Mutating a minibinder against an endospore appendage protein

The target is the endospore appendages core domain-containing protein from Bacillaceae.

Target sequence: MSCSSSNQNGGNCCPAPQVFTENLCGNLLGPLSAAVWSTVGVSDFAQGTFEIFNSAQSLAVMTGAVGNGVNTAIFTVPAGTTGSVSIRKPAIFTVSVATGDNGTYCINLYKRLLA

Starting binder sequence: PSKEERRKILKKAIKFHFDPFLDFLAENVDDEDDIEEAIENFFESLRKALKNDPEFYEEIKKELKEMAEEEKNQ

Computed backbone of the complex, before any changes:
């Protein structure tokens, strides 16, 4: 408890919170309307960032949504752009891609390690 | 694609996103007040995502509310 009160600009003088990060990416090719990630079979994550890149070759906006039972973050991603949202305790990430459109998604997740 | 075609595609996508979240709420959240709050948060996020087309947002919101009432009454 003593490190944070005595050195607000200091380095790593006490055990940092143990944080594990996971990164997952995949390709998107429409038509697609699916949950691309969910918490079924995974441990509780403290926070996540969910990203969609929509190719400049795409004709329609892609959409993503991330929910956790309390909050939902919906975002649209025009062709040639990247959109992202961050949400606490993410539970499900859904993506919708129109026929013939393509892009990628990436997910960055944080959780505290047991120790 | 025309503006109307893009709206049709986007409306279908938004309804797709809403349906699995309603299912998630029904299975994982017991408190009706918490469910209603989650739905309001969905609408607020949607309003921001559709800020450039508020008439379209209101049209979709009405349809989503009908979906949510149907799920609640089951």
């Amino acid at each position: 408890m003593s490190c944070s009160s005595s050195n607000q600009n200091g380095g790593n003088c006490c055990p940092a919170p143990q944080v594990f990060t996971e990164n997952l990416c995949g390709n998107l090719l429409g038509p697609l309307s699916a949950a691309v990630w969910s918490t079924v079979g995974v441990s509780d994550f403290a926070q996540g960032t969910f990203e969609i890149f929509n190719s400049a070759q795409s004709l329609a906006v892609m959409t993503g949504a991330v929910g956790n039972g309390v909050n939902t973050a919906i975002f649209t991603v025009p062709a040639g752009t990247t959109g992202s949202v961050s949400i606490r305790k993410p539970a499900i990430f859904t993506v919708s891609v129109a026929t013939g459109d393509n892009g990628t998604y990436c997910i960055n997740l944080y959780k505290r390690l047991l120790a | 694609p025309s503006k109307e075609e893009r709206r049709k595609i986007l409306k279908k996508a938004i309804k797709f996103h809403f349906d699995p979240f309603l299912d998630f709420l029904a299975e994982n959240v017991d408190d009706e007040d918490d469910i209603e709050e989650a739905i309001e948060n969905f609408f607020e996020s949607l309003r921001k995502a559709l800020k450039n087309d508020p008439e379209f947002y209101e049209e979709i919101k009405k349809e989503l509310k009908e979906m949510a009432e149907e799920e609640k009454n089951q």

All structures and outcomes here are computed predictions, and none has been measured in an experiment.

Q: Pro1, in the loop at the binder's N-terminus, rests against target Leu59. What does Pro1Leu do?

A: The variant ranks better than the starting design, and Leu1 is kept. Leucine reaches both Leu59 and Ala60 of the target, and binder Ile9 also meets Ala60. A longer nonpolar side chain probably covers this target loop more fully.

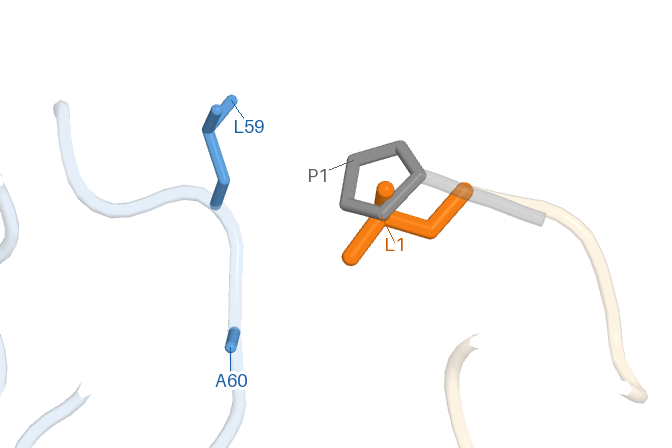
Pro1Leu beside target Leu59 and Ala60, with the old side chain in gray, the new one in orange and target residues in blue. The close-ups each come from a single predicted structure, whose polar contacts are dashed; the description keeps to bonds found in a majority of the models.

Q: Ala49, in the binder's second helix, only grazes target Ile74. How does Ala49Asn fare?

A: It ranks far worse than the best design so far and is dropped. The binder cannot be placed on the target with confidence, so there are no contacts to interpret. A larger, polar amide may be a poor neighbor for isoleucine.

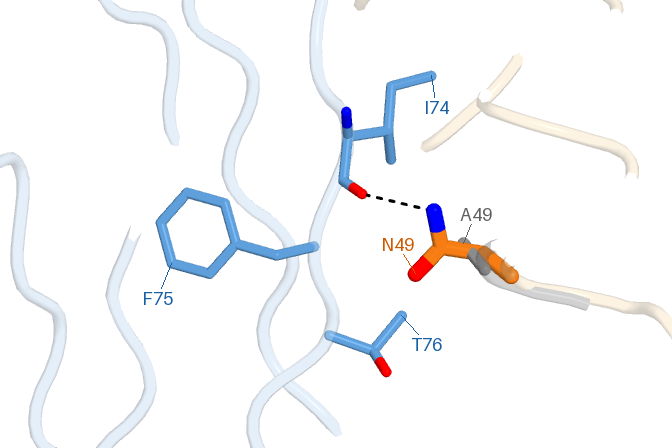
Ala49Asn near target Ile74, Phe75 and Thr76.

Q: Ile14, in the binder's first helix, makes marginal contact with target Ile74. What follows from Ile14Met?

A: This mutation is expected to enhance affinity and is carried forward. Met14 lies against target Thr63 and Ile74, while binder Val29 gains contact with target Gly69 and binder Ser45 with Ile74. The flexible, unbranched methionine seems to reach across two strands where isoleucine falls short.

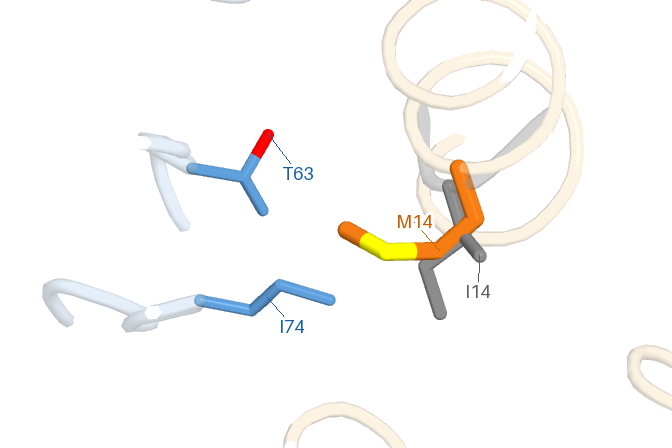
Ile14Met with target Thr63 and Ile74.

Q: With Met14 in place, binder Ala49 sits against target Ile74. What does Ala49Asn do in this setting?

A: The variant ranks far worse, so alanine stays. Asn49 touches target Ile74 and Thr76 and hydrogen bonds to their backbone, but binder Pro20 loses target Thr94 and binder Val29 loses target Gly69. Fitting the amide may shift the binder at a cost that the new bonds do not repay.

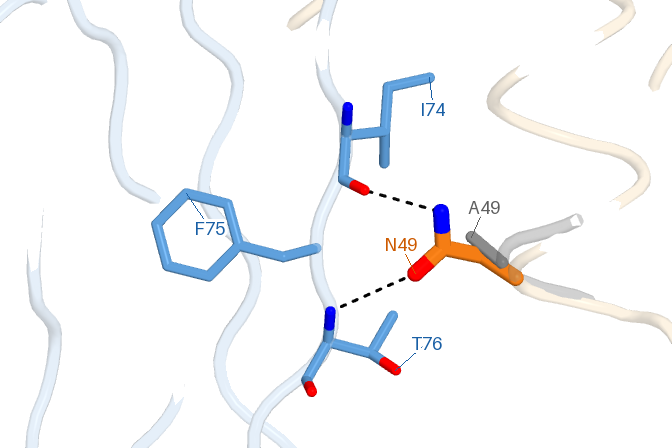
Ala49Asn alongside target Ile74, Phe75 and Thr76.

Q: Binder Pro20 lies within the first helix and touches target Thr94. What is the effect of Pro20Glu?

A: It ranks better, and Glu20 joins the best design so far. Glutamate touches the same threonine, so the contacts do not explain the gain. One possibility is a more regular helix, since glutamate supplies the backbone NH that proline lacks.

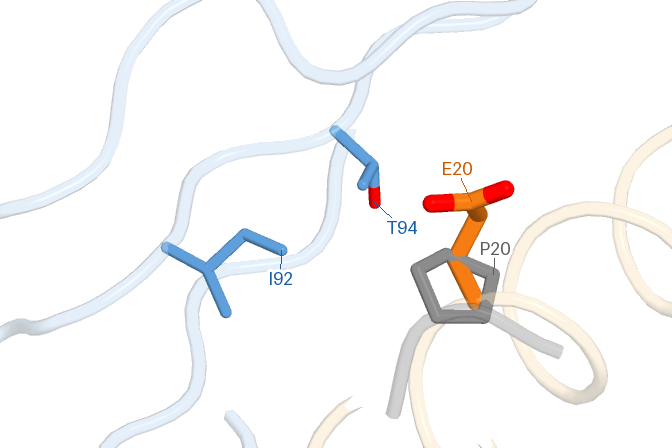
Pro20Glu near target Ile92 and Thr94.

Q: Binder Met14 spans target Thr63 and Ile74. What happens with Met14His?

A: A large drop in affinity is predicted, and methionine is retained. No reliable bound arrangement emerges. A rigid, polar ring probably suits this patch less well than a flexible, nonpolar chain.

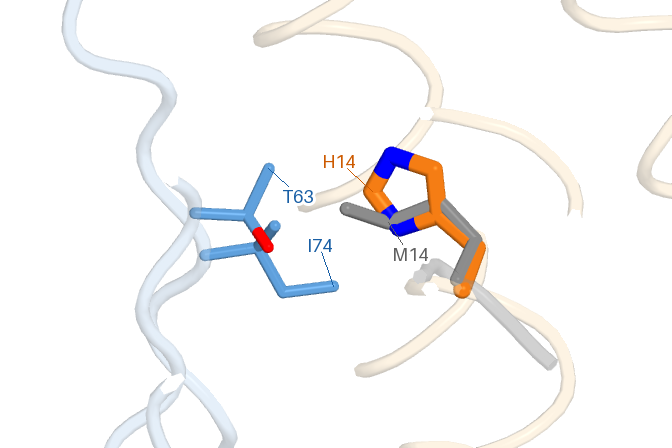
Met14His laid onto the earlier design's pose, with target Thr63 and Ile74.

Q: Leu1, in the binder's terminal loop, contacts target Leu59 and Ala60. How does Leu1Met compare?

A: The ranking is about the same, and Leu1 stays. Methionine touches the same target residues, which suggests that either of these sizeable nonpolar side chains can serve here.

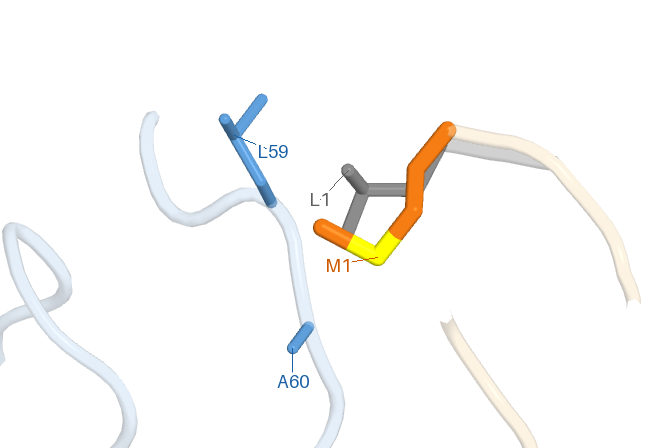
Leu1Met beside target Leu59 and Ala60.

Q: His17, in the binder's first helix, hydrogen bonds to target Thr63 and Thr94 and also lies against Gly64, Ala65 and Val95. What does His17Leu do?

A: It ranks far worse and is discarded. The prediction leaves the binder's placement uncertain. Leucine's side chain cannot hydrogen bond to the threonines, which is the likely cost.

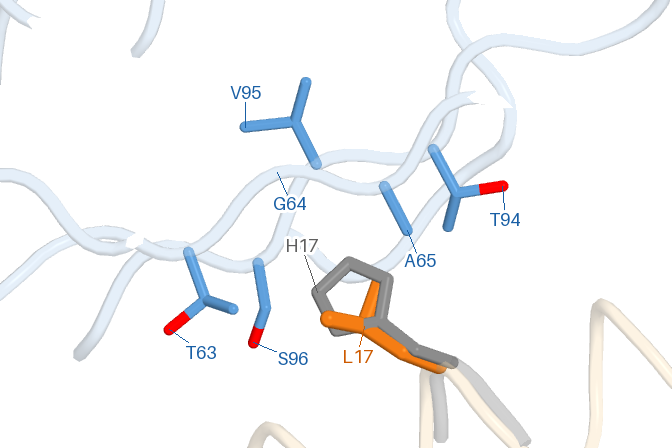
His17Leu among target Thr63, Gly64, Ala65, Thr94, Val95 and Ser96.

Q: Ser45, in the binder's second helix, hydrogen bonds to the backbone of target Thr72 and Ile74 and nestles against the latter. What comes of Ser45Phe?

A: This mutation is expected to reduce affinity sharply, so serine remains. The ring lies along target Asn71 through Ile74, but the hydrogen bonds vanish. Binder Phe21 gains target Thr72, while binder Ala49 loses Ile74. Broader contact apparently cannot replace a small hydroxyl bonded to the strand.

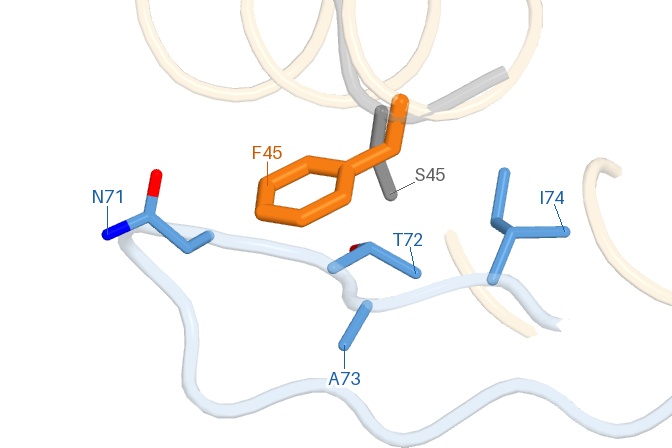
Ser45Phe with target Asn71, Thr72, Ala73 and Ile74.

Q: Binder His17 links target Thr63 and Thr94 through hydrogen bonds. How does His17Ser fare?

A: The variant ranks far worse and is set aside. Its modelled complex is too uncertain to read. Serine can hydrogen bond, but it is probably too short to bridge the threonines or cover the surface between them.

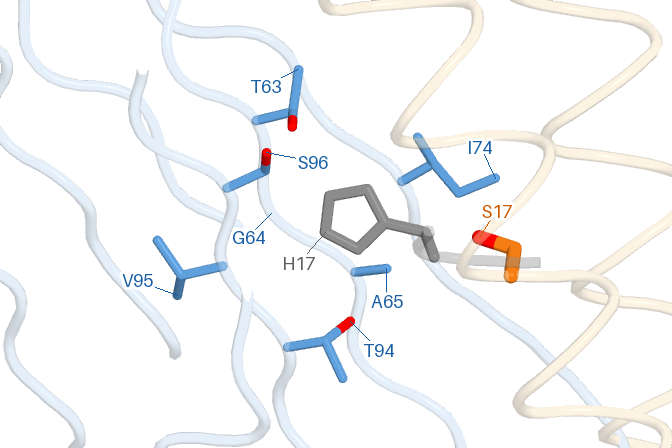
His17Ser laid onto the earlier design's pose, with target residues including Thr63, Ala65 and Thr94.

Q: The ring of binder His17 also covers target Gly64, Ala65 and Val95. What about His17Tyr?

A: Predicted affinity falls steeply, and His17 is kept. Again there is no trustworthy placement. Together with leucine and serine, tyrosine suggests that this site depends on histidine's particular size and arrangement of hydrogen bonding atoms.

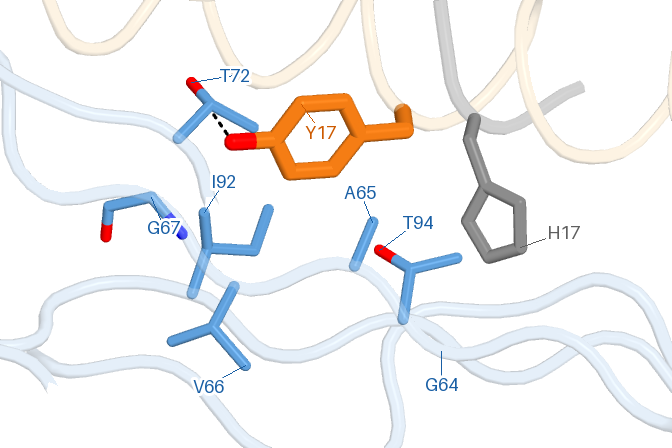
His17Tyr with target residues including Gly64, Ala65, Thr72 and Thr94.

Q: Glu27, in the binder's first helix, has no consistent contact with the target. What does Glu27Lys do?

A: It leaves the ranking essentially unchanged and is not adopted. Lysine makes no lasting contact either, which probably explains why reversing the charge matters so little.

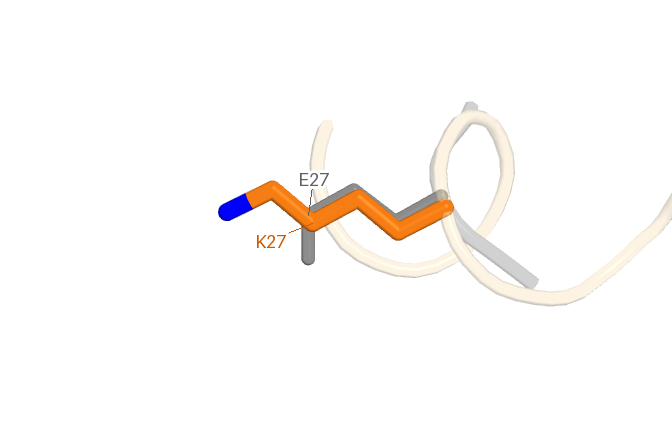
Glu27Lys, with no target residue close enough to be drawn.

Q: Ala38, in the binder's second helix, brushes target Gly69 and Val70. What is the effect of Ala38Tyr?

A: It ranks far worse than the best design so far, so alanine stays. Tyrosine presses on both loop residues, and binder Ala13 gains target Thr63. However, binder Phe24 loses target Asn68, and binder Leu25 and Val29 lose Gly69. The bulky ring may wedge the binder away from this loop.

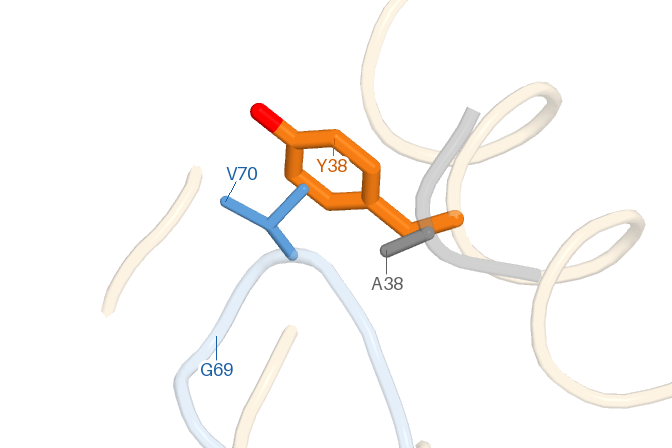
Ala38Tyr beside target Gly69 and Val70.

Q: Binder Ser45 bonds to the target backbone at Thr72 and Ile74. What happens with Ser45Met?

A: The variant ranks worse and is not kept. Methionine touches Ile74 but forms neither bond. Binder Asn41 moves its backbone hydrogen bond from target Val70 to Thr72 and settles against Asn71. Losing the hydroxyl is again the likely cause, with flexibility perhaps making methionine less disruptive than phenylalanine.

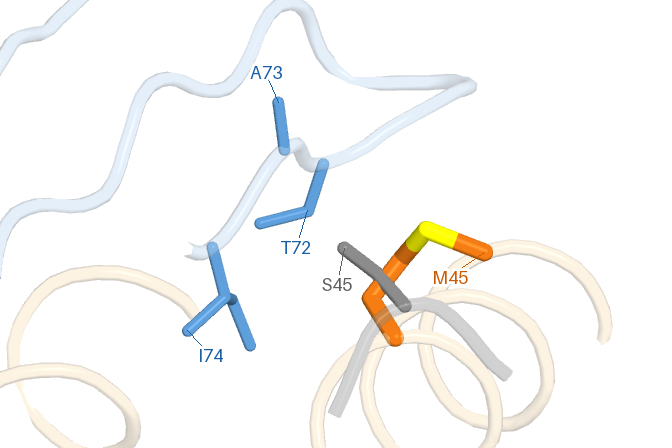
Ser45Met with target Thr72, Ala73 and Ile74.

Q: Leu25, in the binder's first helix, rests on target Gly69. How does Leu25Asp compare?

A: Little change in affinity is expected, and Leu25 remains. Aspartate only skims Gly69. Binder Phe24 loses target Asn68 and Gly69, while binder Phe21 gains target Ala65, Val66 and Gly67, so the changes may offset each other.

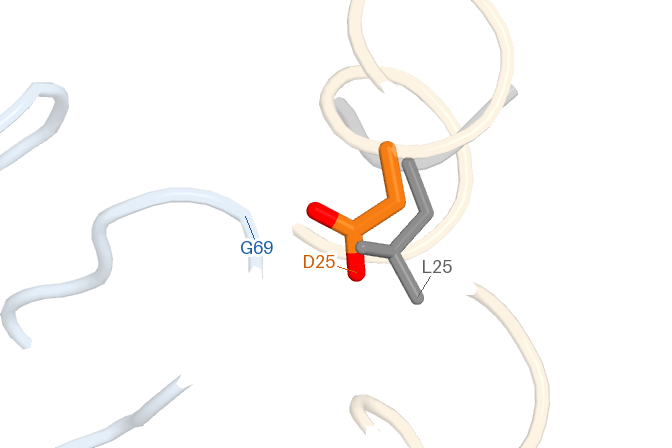
Leu25Asp near target Gly69.

Q: Phe21, in the binder's first helix, lightly touches target Thr72. What follows from Phe21Tyr?

A: This variant ranks better and becomes the best design so far. Tyr21 lies on target Gly67 and hydrogen bonds to Thr72, although binder Phe24 loses target Gly69. The added hydroxyl probably anchors the ring over the flat surface that glycine offers.

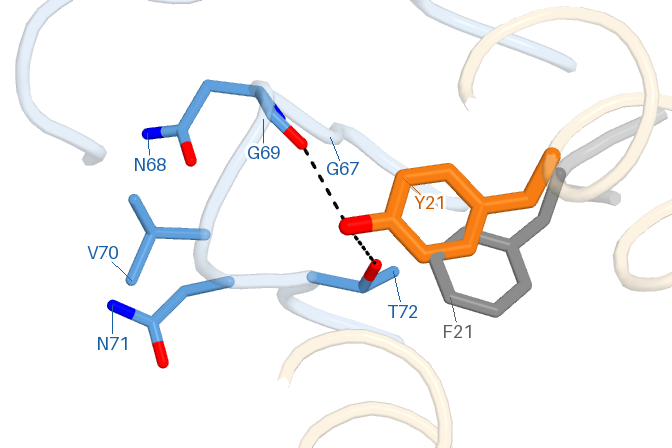
Phe21Tyr with the target segment from Gly67 to Thr72.

Q: Phe24, in the binder's first helix, contacts target Asn68, Ala91 and Ile92. What does Phe24Ser do?

A: It is expected to reduce affinity greatly, and phenylalanine is retained. Serine has no stable contact with the target. Binder Tyr21 gains a hydrogen bond to the backbone of target Val70 but leaves Gly67, and binder Leu25 leaves target Gly69. The large ring likely supplies nonpolar contact and helps position its neighbors.

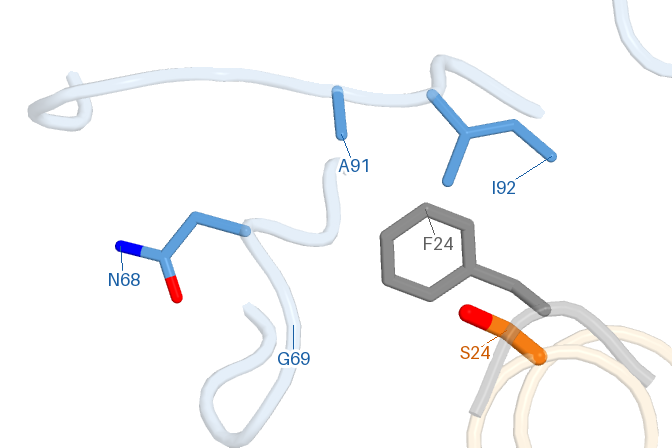
Phe24Ser near target Asn68, Gly69, Ala91 and Ile92.

The best design overall is Pro1Leu/Ile14Met/Pro20Glu/Phe21Tyr. It ranks far better than the starting design, and its interface is predicted with confidence.

Final binder sequence: LSKEERRKILKKAMKFHFDEYLDFLAENVDDEDDIEEAIENFFESLRKALKNDPEFYEEIKKELKEMAEEEKNQ

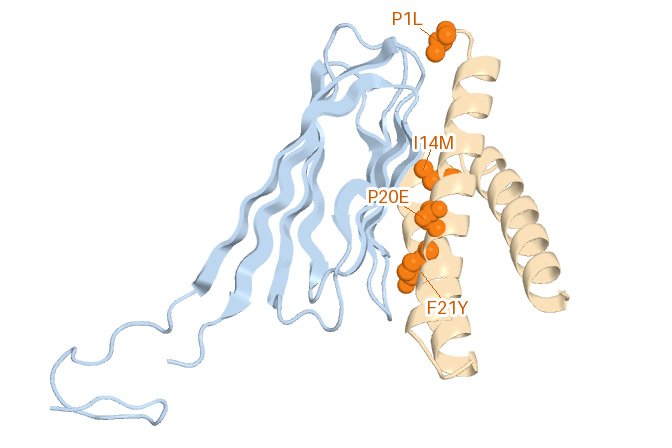
The whole final complex, with the target in pale blue, the binder in pale orange and side chains that differ from the start as orange spheres.

On the binder's first helix, the predictions favor histidine at 17 to bridge target Thr63 and Thr94, and methionine at 14 to span target Thr63 and Ile74. They also favor tyrosine at 21 to bond with target Thr72, phenylalanine at 24 against target Ala91 and Ile92, and glutamate over proline at 20. At binder position 1, leucine or methionine covers target Leu59 and Ala60.

On the second helix, the predictions favor small side chains close to the target: alanine at 38 and 49, and serine at 45 to bond with the strand backbone. Binder positions 25 and 27 tolerate the charged residues tried, without gain. The changes to avoid are added bulk at 38 or 45, asparagine at 49, histidine at 14, shrinking Phe24 to serine and replacing His17.